# Editing a nanobody against a 4-fold beta flower protein

The starting design is a 116-residue nanobody (VHH) set against a 4-fold beta flower domain-containing protein from Campylobacterota. The target sequence may represent just one domain of that protein.

Target: MKLNFYDRNGTPYAYSEDGKTLYTFEGRPVAYIDVNDIYAFAGSHLGYFEEGSIWDHHGNMLLFTDMSRFGRGPLKPKRSLRSLKTLKTRKPLKKLKARRPIKPLKSRCWSASSPKEIFLGL

Starting design: EVQLVESGGGLVQAGGSLRLFCAASGFTVSDYDIAWLRQAPGKRREWVALIYNNGVATYADSVKDRFTISRDNAKNTVSLQMNSLKPEDTAIYFCARIEYTGPPLWGQGTQVTVSS

Computed backbone of the complex, before any changes:
């Protein structure tokens, strides 16, 4: 399953070609999807993938896709076109997963964190 | 030992320029993605600029067209040229080596103060 992930400005941040691994358009493997959970390769839990969107630990939307459910979360902007994908770097091995947090209720707000801050551990 | 050390911070008047340096030891900067971040008092740390190992640079909207990240492989440093400085650019600036398998490697930071 091919997915493009867009930020609150409608700018594409990441993509997945298999519906499992997330890469930035600069070719960096930053996370993977395990059913409805988003993990860093280091094993930390980053958020949830539900209803075609990525939600943070406060129930706020971090990224959306073209499969995102209408009427859920904040008002989504027009999506920008993405030009080219840079060559992927080697995907790291998955480290032991952290315990999954209790899922919060989904809000109508955007995450206070940027995708770079969440996915790069900044 | 692997470490990053920032330098070049100081006091500058609004509209001025300043160049920060991030010196790496124990690893080669061109093998990694290196970022600059900043933290103003009472605010969250925010991403400023990132240079990928292939040399491609990207910037936060708040600094785009004013700041330039670059790398000097001979000196094993990454630098941040900051032009048209504003009081809101006042912060501690950190460099970080991005770790896709764990937490970033952080420097200790350098203070930049922009007076009006």
């Amino acid at each position: 399953m091919k997915l493009n992930f867009y930020d609150r400005n409608g700018t594409p941040y990441a993509y997945s070609e298999d519906g499992k691994t997330l890469y930035t358009f600069e070719g960096r493997p930053v996370a993977y999807i395990d059913v409805n959970d988003i993990y860093a390769f280091a094993g930390s839990h980053l958020g949830y993938f539900e209803e075609g969107s990525i939600w943070d630990h406060h129930g706020n939307m971090l990224l959306f896709t073209d499969m995102s459910r209408f009427g859920r979360g904040p008002l989504k902007p027009k999506r920008s076109l993405r030009s080219l994908k840079t060559l992927k770097t080697r995907k790291p091995l998955k480290k032991l997963k952290a315990r999954r947090p209790i899922k919060p209720l989904k809000s109508r707000c955007w995450s206070a964190s940027s995708p770079k801050e969440i996915f790069l551990g900044l | 030992e692997v470490q990053l050390v920032e330098s070049g911070g100081g006091l500058v008047q609004a509209g001025g320029s300043l160049r920060l340096f991030c010196a790496a030891s124990g690893f080669t900067v061109s093998d990694y993605d290196i970022a600059w971040l900043r933290q103003a008092p009472g605010k969250r740390r925010e991403w400023v600029a990132l240079i990928y190992n292939n040399g491609v640079a990207t910037y936060a909207d708040s600094v785009k067209d004013r700041f330039t990240i670059s790398r000097d492989n001979a000196k094993n440093t990454v630098s941040l040229q900051m032009n048209s400085l504003k009081p809101e650019d006042t912060a501690i600036y950190f460099c970080a080596r991005i770790e896709y398998t764990g937490p970033p490697l952080w420097g200790q930071g350098t203070q930049v103060t922009v007076s009006s």

Numbering runs sequentially along each chain and follows no antibody scheme. All structures here are computed, as is every verdict on whether an edit strengthens, weakens or maintains binding.

The binder's CDR1 and CDR2 meet a target loop, where D33 forms a salt bridge with target R28, N53 hydrogen-bonds to that arginine, and Y52 touches target E26 and R28. In CDR3, I98, Y100 and P104 cover a largely nonpolar patch that includes target V30, L120 and L122, while T101 reaches target P92 and K95. The framework takes part too: L37 and W106 touch target L122, W47 lies against target K116, and R44 hydrogen-bonds to target S113.

Each round edits the current lead, the best design up to that point, and is compared with it.

## Round 1: P104->Q

Binder P104, in CDR3, rests against G121 and L122 at the end of the target chain. What follows if it becomes a flexible, polar glutamine?

Prediction: The edit is predicted to be strongly damaging, and the complex cannot be modelled reliably. Proline may both stiffen the loop and offer a compact nonpolar surface to the leucine. The starting design remains the current lead.

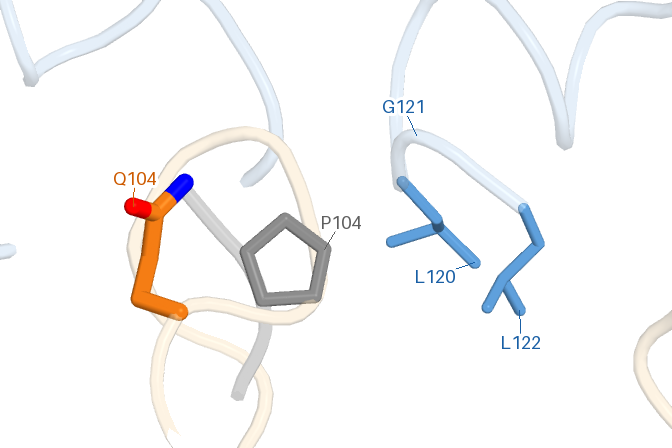
P104->Q is shown near target L120, G121 and L122, with the old side chain gray, the new one orange and target residues blue. In every panel, a dashed line is a polar contact in that particular model; the text counts only contacts that most of the models share.

## Round 2: Y100->W

The binder's Y100, also in CDR3, lies against target R28, V30 and L120. How does the larger ring system of tryptophan fare here?

Prediction: Severe damage to binding is predicted, with no dependable placement of the binder. Tryptophan is still aromatic, but it may be too broad for this space, and it lacks tyrosine's hydroxyl. The edit is dropped.

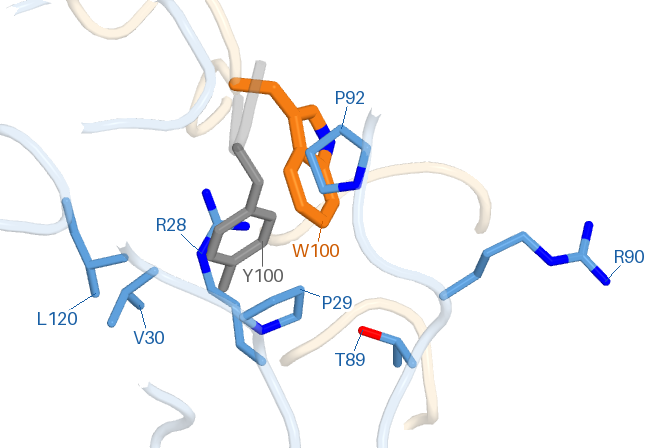
Y100->W is shown among target residues including R28, V30, P92 and L120.

## Round 3: Y100->Q

Glutamine can form hydrogen bonds, as tyrosine can, but has no ring. What does it do in Y100's place beside target R28, V30 and L120?

Prediction: This change is predicted to be damaging and leaves the binding geometry uncertain. An amide probably covers valine and leucine less well than an aromatic face does. Tyrosine stays.

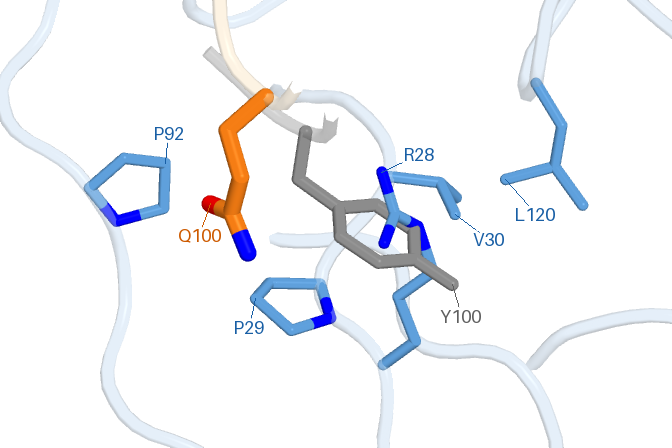
Y100->Q is shown with target R28, P29, V30, P92 and L120.

## Round 4: Y100->F

Phenylalanine keeps the ring that meets target R28, V30 and L120 and removes only the hydroxyl. Does that matter?

Prediction: Even this small edit is expected to damage binding, and it yields no trustworthy complex. The hydroxyl seems to contribute, although no hydrogen bond from it to the target is evident. The current lead is unchanged.

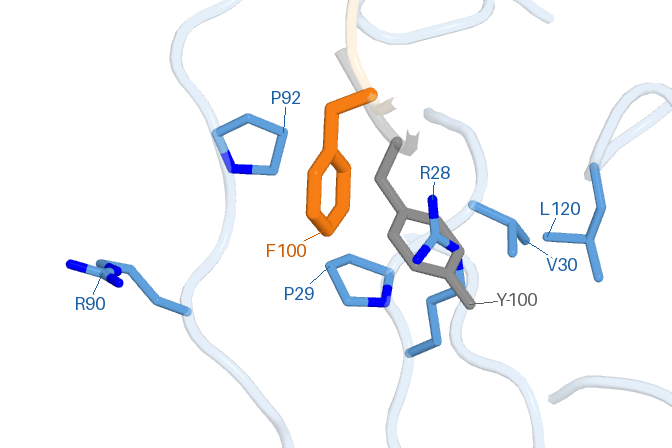
Y100->F is shown with nearby target residues including R28, V30 and L120.

## Round 5: Y52->H

In CDR2, binder Y52 hydrogen-bonds to target E26 and lies against both E26 and R28. What is the effect of histidine, a smaller polar ring?

Prediction: Histidine is predicted to be highly damaging, with the binder's position left unresolved. Its shorter reach may prevent it from spanning the glutamate and arginine as tyrosine does. Y52 is retained.

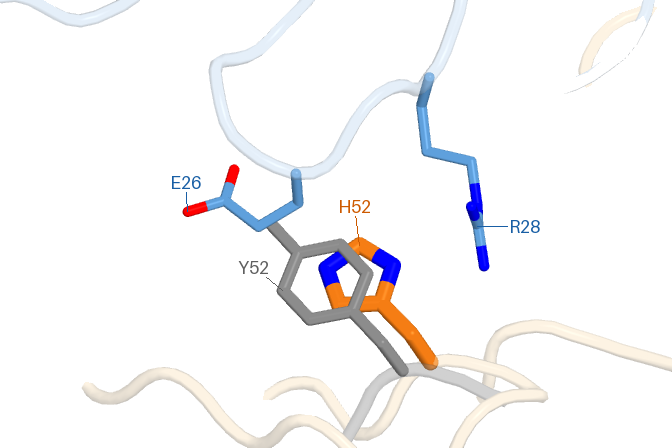
Y52->H is shown beside target E26 and R28.

## Round 6: P104->H

Histidine would put an aromatic side chain where binder P104 meets target G121 and L122. How does that ring compare with proline's?

Prediction: The swap is predicted to do heavy damage, and no credible binding mode emerges. Like glutamine, histidine is larger and more polar than proline and releases the backbone constraint, any of which could explain the loss. Proline stays.

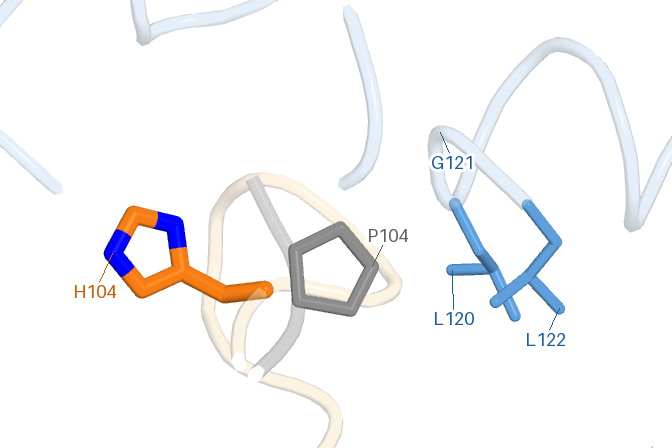
P104->H is laid onto the earlier design's pose, near target L120, G121 and L122.

## Round 7: Y100->R

Arginine offers a long chain ending in a flat, positively charged group. What happens when it takes over Y100's place against target R28, V30 and L120?

Prediction: The predicted effect is very damaging, and the interface cannot be defined with confidence. A positive charge is plausibly unwelcome next to the target's own arginine and two hydrophobic side chains. The starting design is still the current lead.

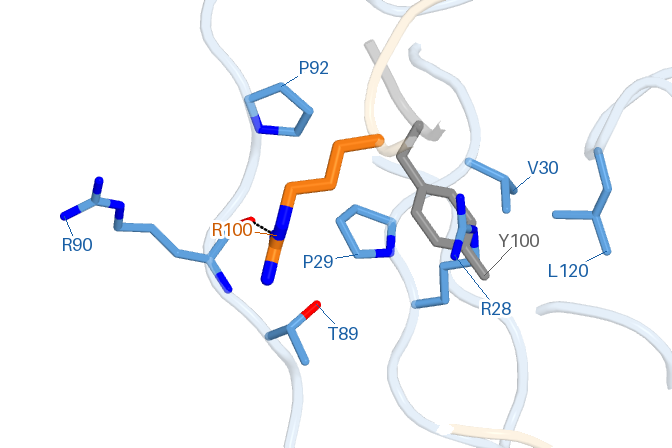
Y100->R is shown among target residues including R28, V30, R90 and L120.

## Round 8: T101->S

Binder T101, in CDR3, touches target P92 and makes a backbone hydrogen bond with target K95. What comes of removing its methyl group to give serine?

Prediction: Serine is predicted to be advantageous. It preserves both the P92 contact and the bond to K95, so the contacts do not explain the gain. An unbranched side chain may let the loop settle more easily. The current lead now carries T101->S.

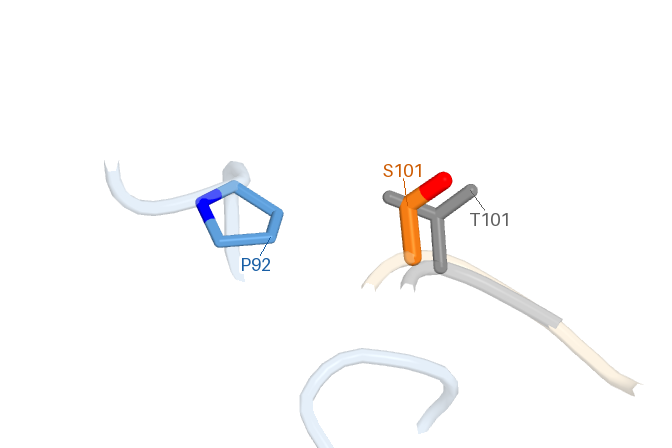
T101->S is shown next to target P92.

## Round 9: A35->F

A35, in the binder's CDR1, has no lasting contact with the target. What does a large hydrophobic ring do at this position?

Prediction: The edit is predicted to be damaging. F35 reaches target L122, but binder I98 and P104 lose their contacts with that leucine, and Y100 loses target L120. Binder E46 also comes close to the like-charged target E117. The ring appears to displace existing packing, so one new contact comes at a high price. Alanine is kept.

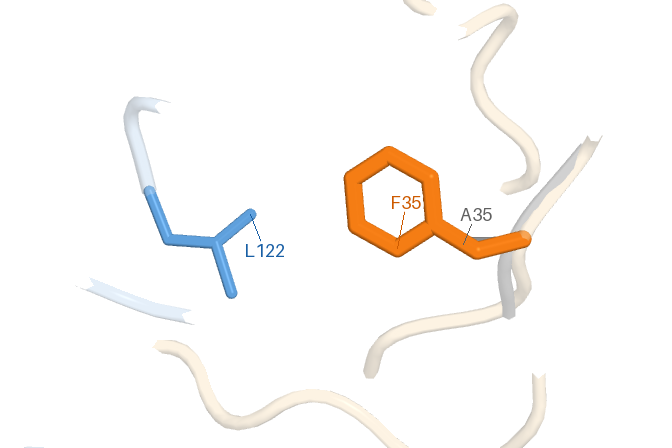
A35->F is shown beside target L122.

## Round 10: A35->Y

Tyrosine brings a ring and a hydroxyl to the same position, where alanine makes no regular contact with the target. How does this combination fare?

Prediction: Here the predicted damage is severe, and the binder finds no well-defined position. Together with the phenylalanine result, this suggests there is too little room for an aromatic side chain. The edit is discarded.

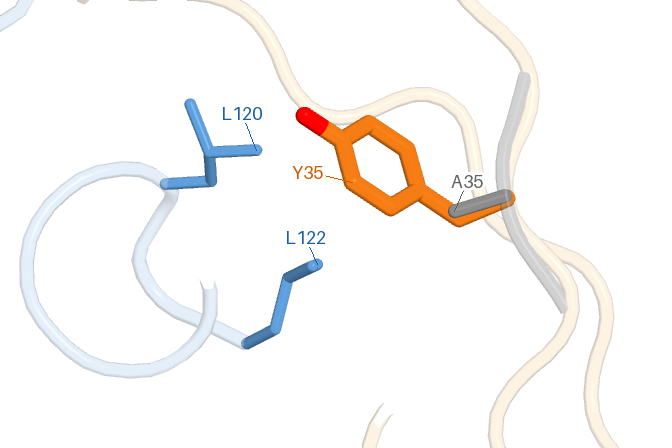
A35->Y is laid onto the earlier design's pose, near target L120 and L122.

## Round 11: Y52->K

Binder Y52 lies along target E26 and R28 and hydrogen-bonds to the glutamate. What happens with a positively charged lysine between these oppositely charged neighbours?

Prediction: Lysine is expected to be strongly damaging and gives no reliable model of the complex. It could attract E26, but it could also repel R28. Since histidine fares badly too, the size and shape of tyrosine probably matter. Y52 remains.

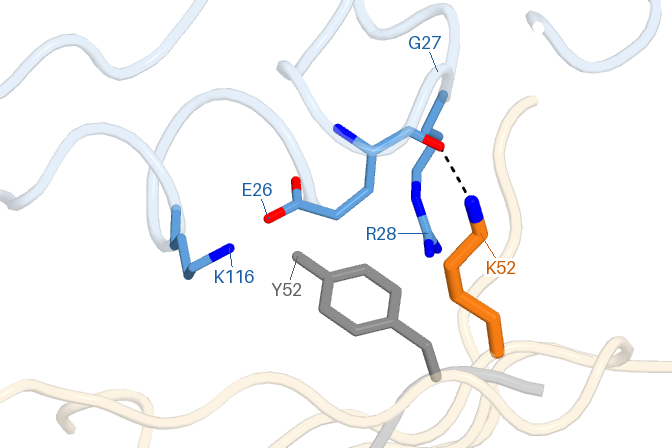
Y52->K is shown with target E26, G27, R28 and K116.

## Round 12: Y100->R

The current lead now has serine next to Y100, which still touches target R28, V30 and L120. How does arginine behave in this setting?

Prediction: It is again predicted to be severely damaging, with the bound arrangement in doubt. The likely mismatch of charge and shape evidently persists beside S101. The current lead keeps its tyrosine.

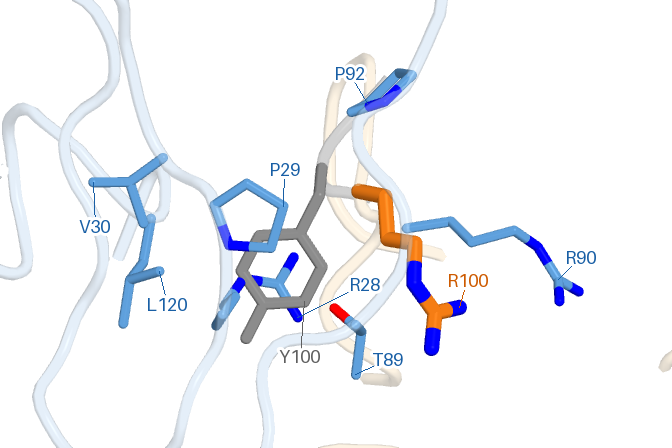
Y100->R is shown with surrounding target residues including R28, V30, P92 and L120.

## Round 13: E99->D

Binder E99 sits in CDR3 between I98 and Y100 but does not consistently touch the target. What results from shortening it by one carbon while keeping its charge?

Prediction: An advantageous effect is predicted. D99 likewise stays clear of the target, while elsewhere binder R44 gains a packing contact with target S113. The benefit may be indirect, perhaps through the shape of CDR3, but the contacts do not establish a cause. E99->D joins T101->S in the current lead.

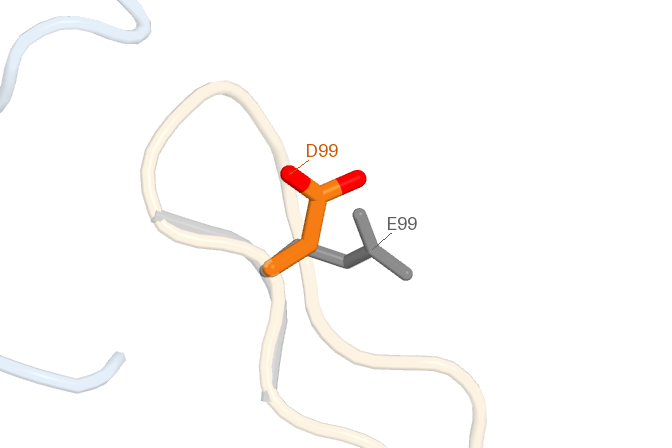
E99->D is shown with no target residue close enough to be drawn.

## Round 14: N53->W

N53, in the binder's CDR2, hydrogen-bonds to target R28. What follows when a broad tryptophan ring replaces its small amide?

Prediction: On balance, the edit is predicted to be damaging. W53 lies against R28, but the hydrogen bond is gone, as is the one from binder R44 to the backbone of target A112. Binder L50 and T58 now press against target K116, and binder D61 hydrogen-bonds to target N9. These scattered changes suggest a shift in the binder's position that does not repay the lost bonds. Asparagine stays.

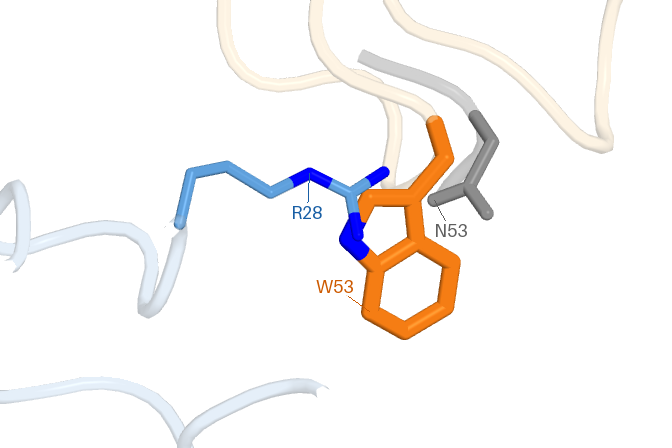
N53->W is shown beside target R28.

## Round 15: Y100->F

Y100, still against target R28, V30 and L120, is now flanked by D99 and S101. What does removing its hydroxyl do with these neighbours in place?

Prediction: Phenylalanine is once more predicted to be damaging. This time the complex is interpretable: F100 touches the same target residues, but binder S101 loses its contact with target P92. The ring seems sufficient for the local packing, while the hydroxyl may help position the loop. The edit is not kept.

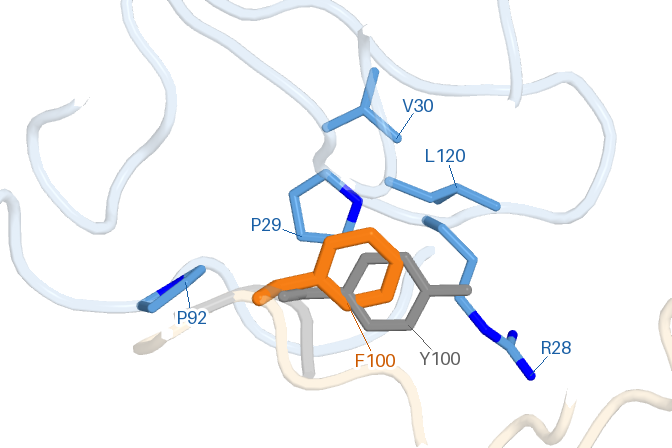
Y100->F is shown with target R28, P29, V30, P92 and L120.

## Round 16: Y100->S

Serine has a hydroxyl but no ring. How does it serve where Y100 meets target R28, V30 and L120?

Prediction: Serine is predicted to be highly damaging, leaving no convincing bound structure. It is probably too short to cover the patch or to put its hydroxyl where tyrosine does. The current lead stands.

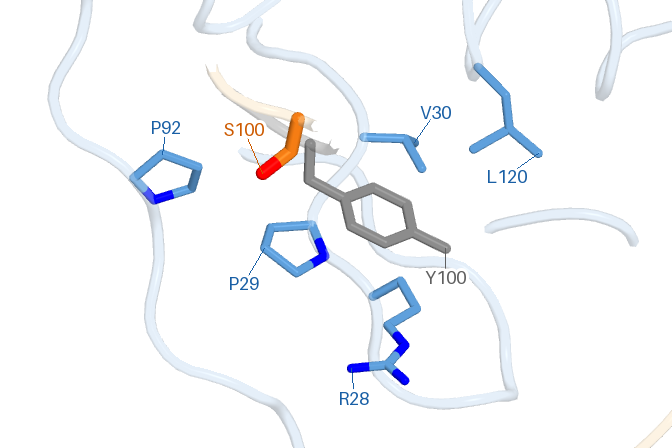
Y100->S is shown near target R28, P29, V30, P92 and L120.

## Round 17: L50->E

Binder L50, in CDR2, only grazes target K116 and L120. What is the effect of exchanging this hydrophobic side chain for a negatively charged one?

Prediction: Glutamate is predicted to be advantageous. E50 forms a salt bridge with K116. Binder R44 gives up its packing against target S113, and binder W47 loses both its packing and its backbone hydrogen bond with target E117. The new charge pair apparently outweighs these losses, and the edit enters the current lead.

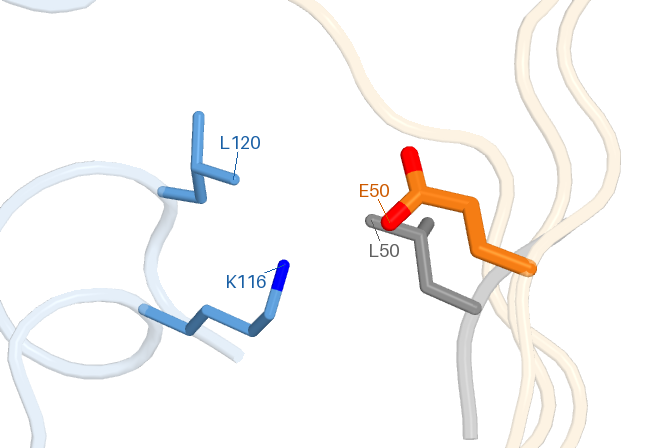
L50->E is shown with target K116 and L120.

## The resulting design

The best design overall carries L50->E/E99->D/T101->S. It is predicted to bind far better than the starting design, and its interface is modelled with confidence.

Final design: EVQLVESGGGLVQAGGSLRLFCAASGFTVSDYDIAWLRQAPGKRREWVAEIYNNGVATYADSVKDRFTISRDNAKNTVSLQMNSLKPEDTAIYFCARIDYSGPPLWGQGTQVTVSS

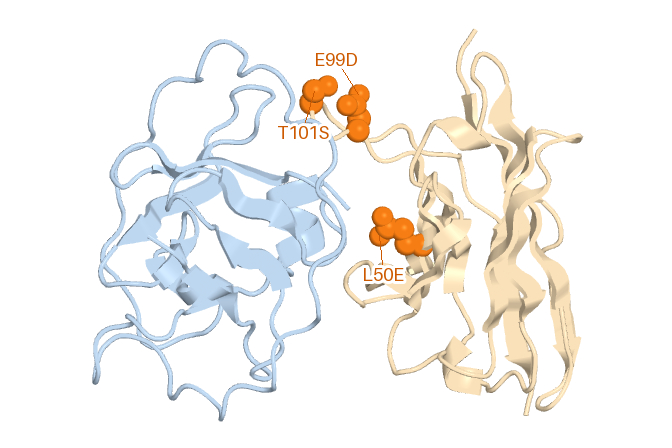
The whole final complex is shown with the target pale blue, the binder pale orange and the side chains changed by L50->E/E99->D/T101->S as orange spheres.

## What this target wants from a binder

The predictions favor close nonpolar packing around target L120 and L122, supplied by binder L37, I98, Y100, P104 and W106. Position 100 prefers tyrosine to every alternative tried, which suggests that ring and hydroxyl both count. Proline is favored at 104 and a small alanine at 35.

Around that patch, the predictions favor complementary charges and hydrogen bonds. Target R28 pairs with binder D33 and N53, while Y52 lies against it and target E26. Y52 no longer hydrogen-bonds to E26 in the final model, so its packing may be the more lasting contribution. Target K116 takes a salt bridge from binder E50 and rests against W47.

In the framework, R44 pairs with target E117 and hydrogen-bonds to target S113 and the backbone of A112, while R45 bonds to the backbone of target G121 and L122. These residues, like D33, L37, W47, I98 and W106, are never edited, so their roles rest on modelled contacts alone.

Within CDR3, the slightly smaller D99 and S101 are favored, for reasons the contacts leave open. The predictions argue against aromatic bulk at 35 and 53, lysine or histidine at 52, glutamine or histidine at 104, and giving up tyrosine at 100. They also caution against adding a contact at the expense of those already in place.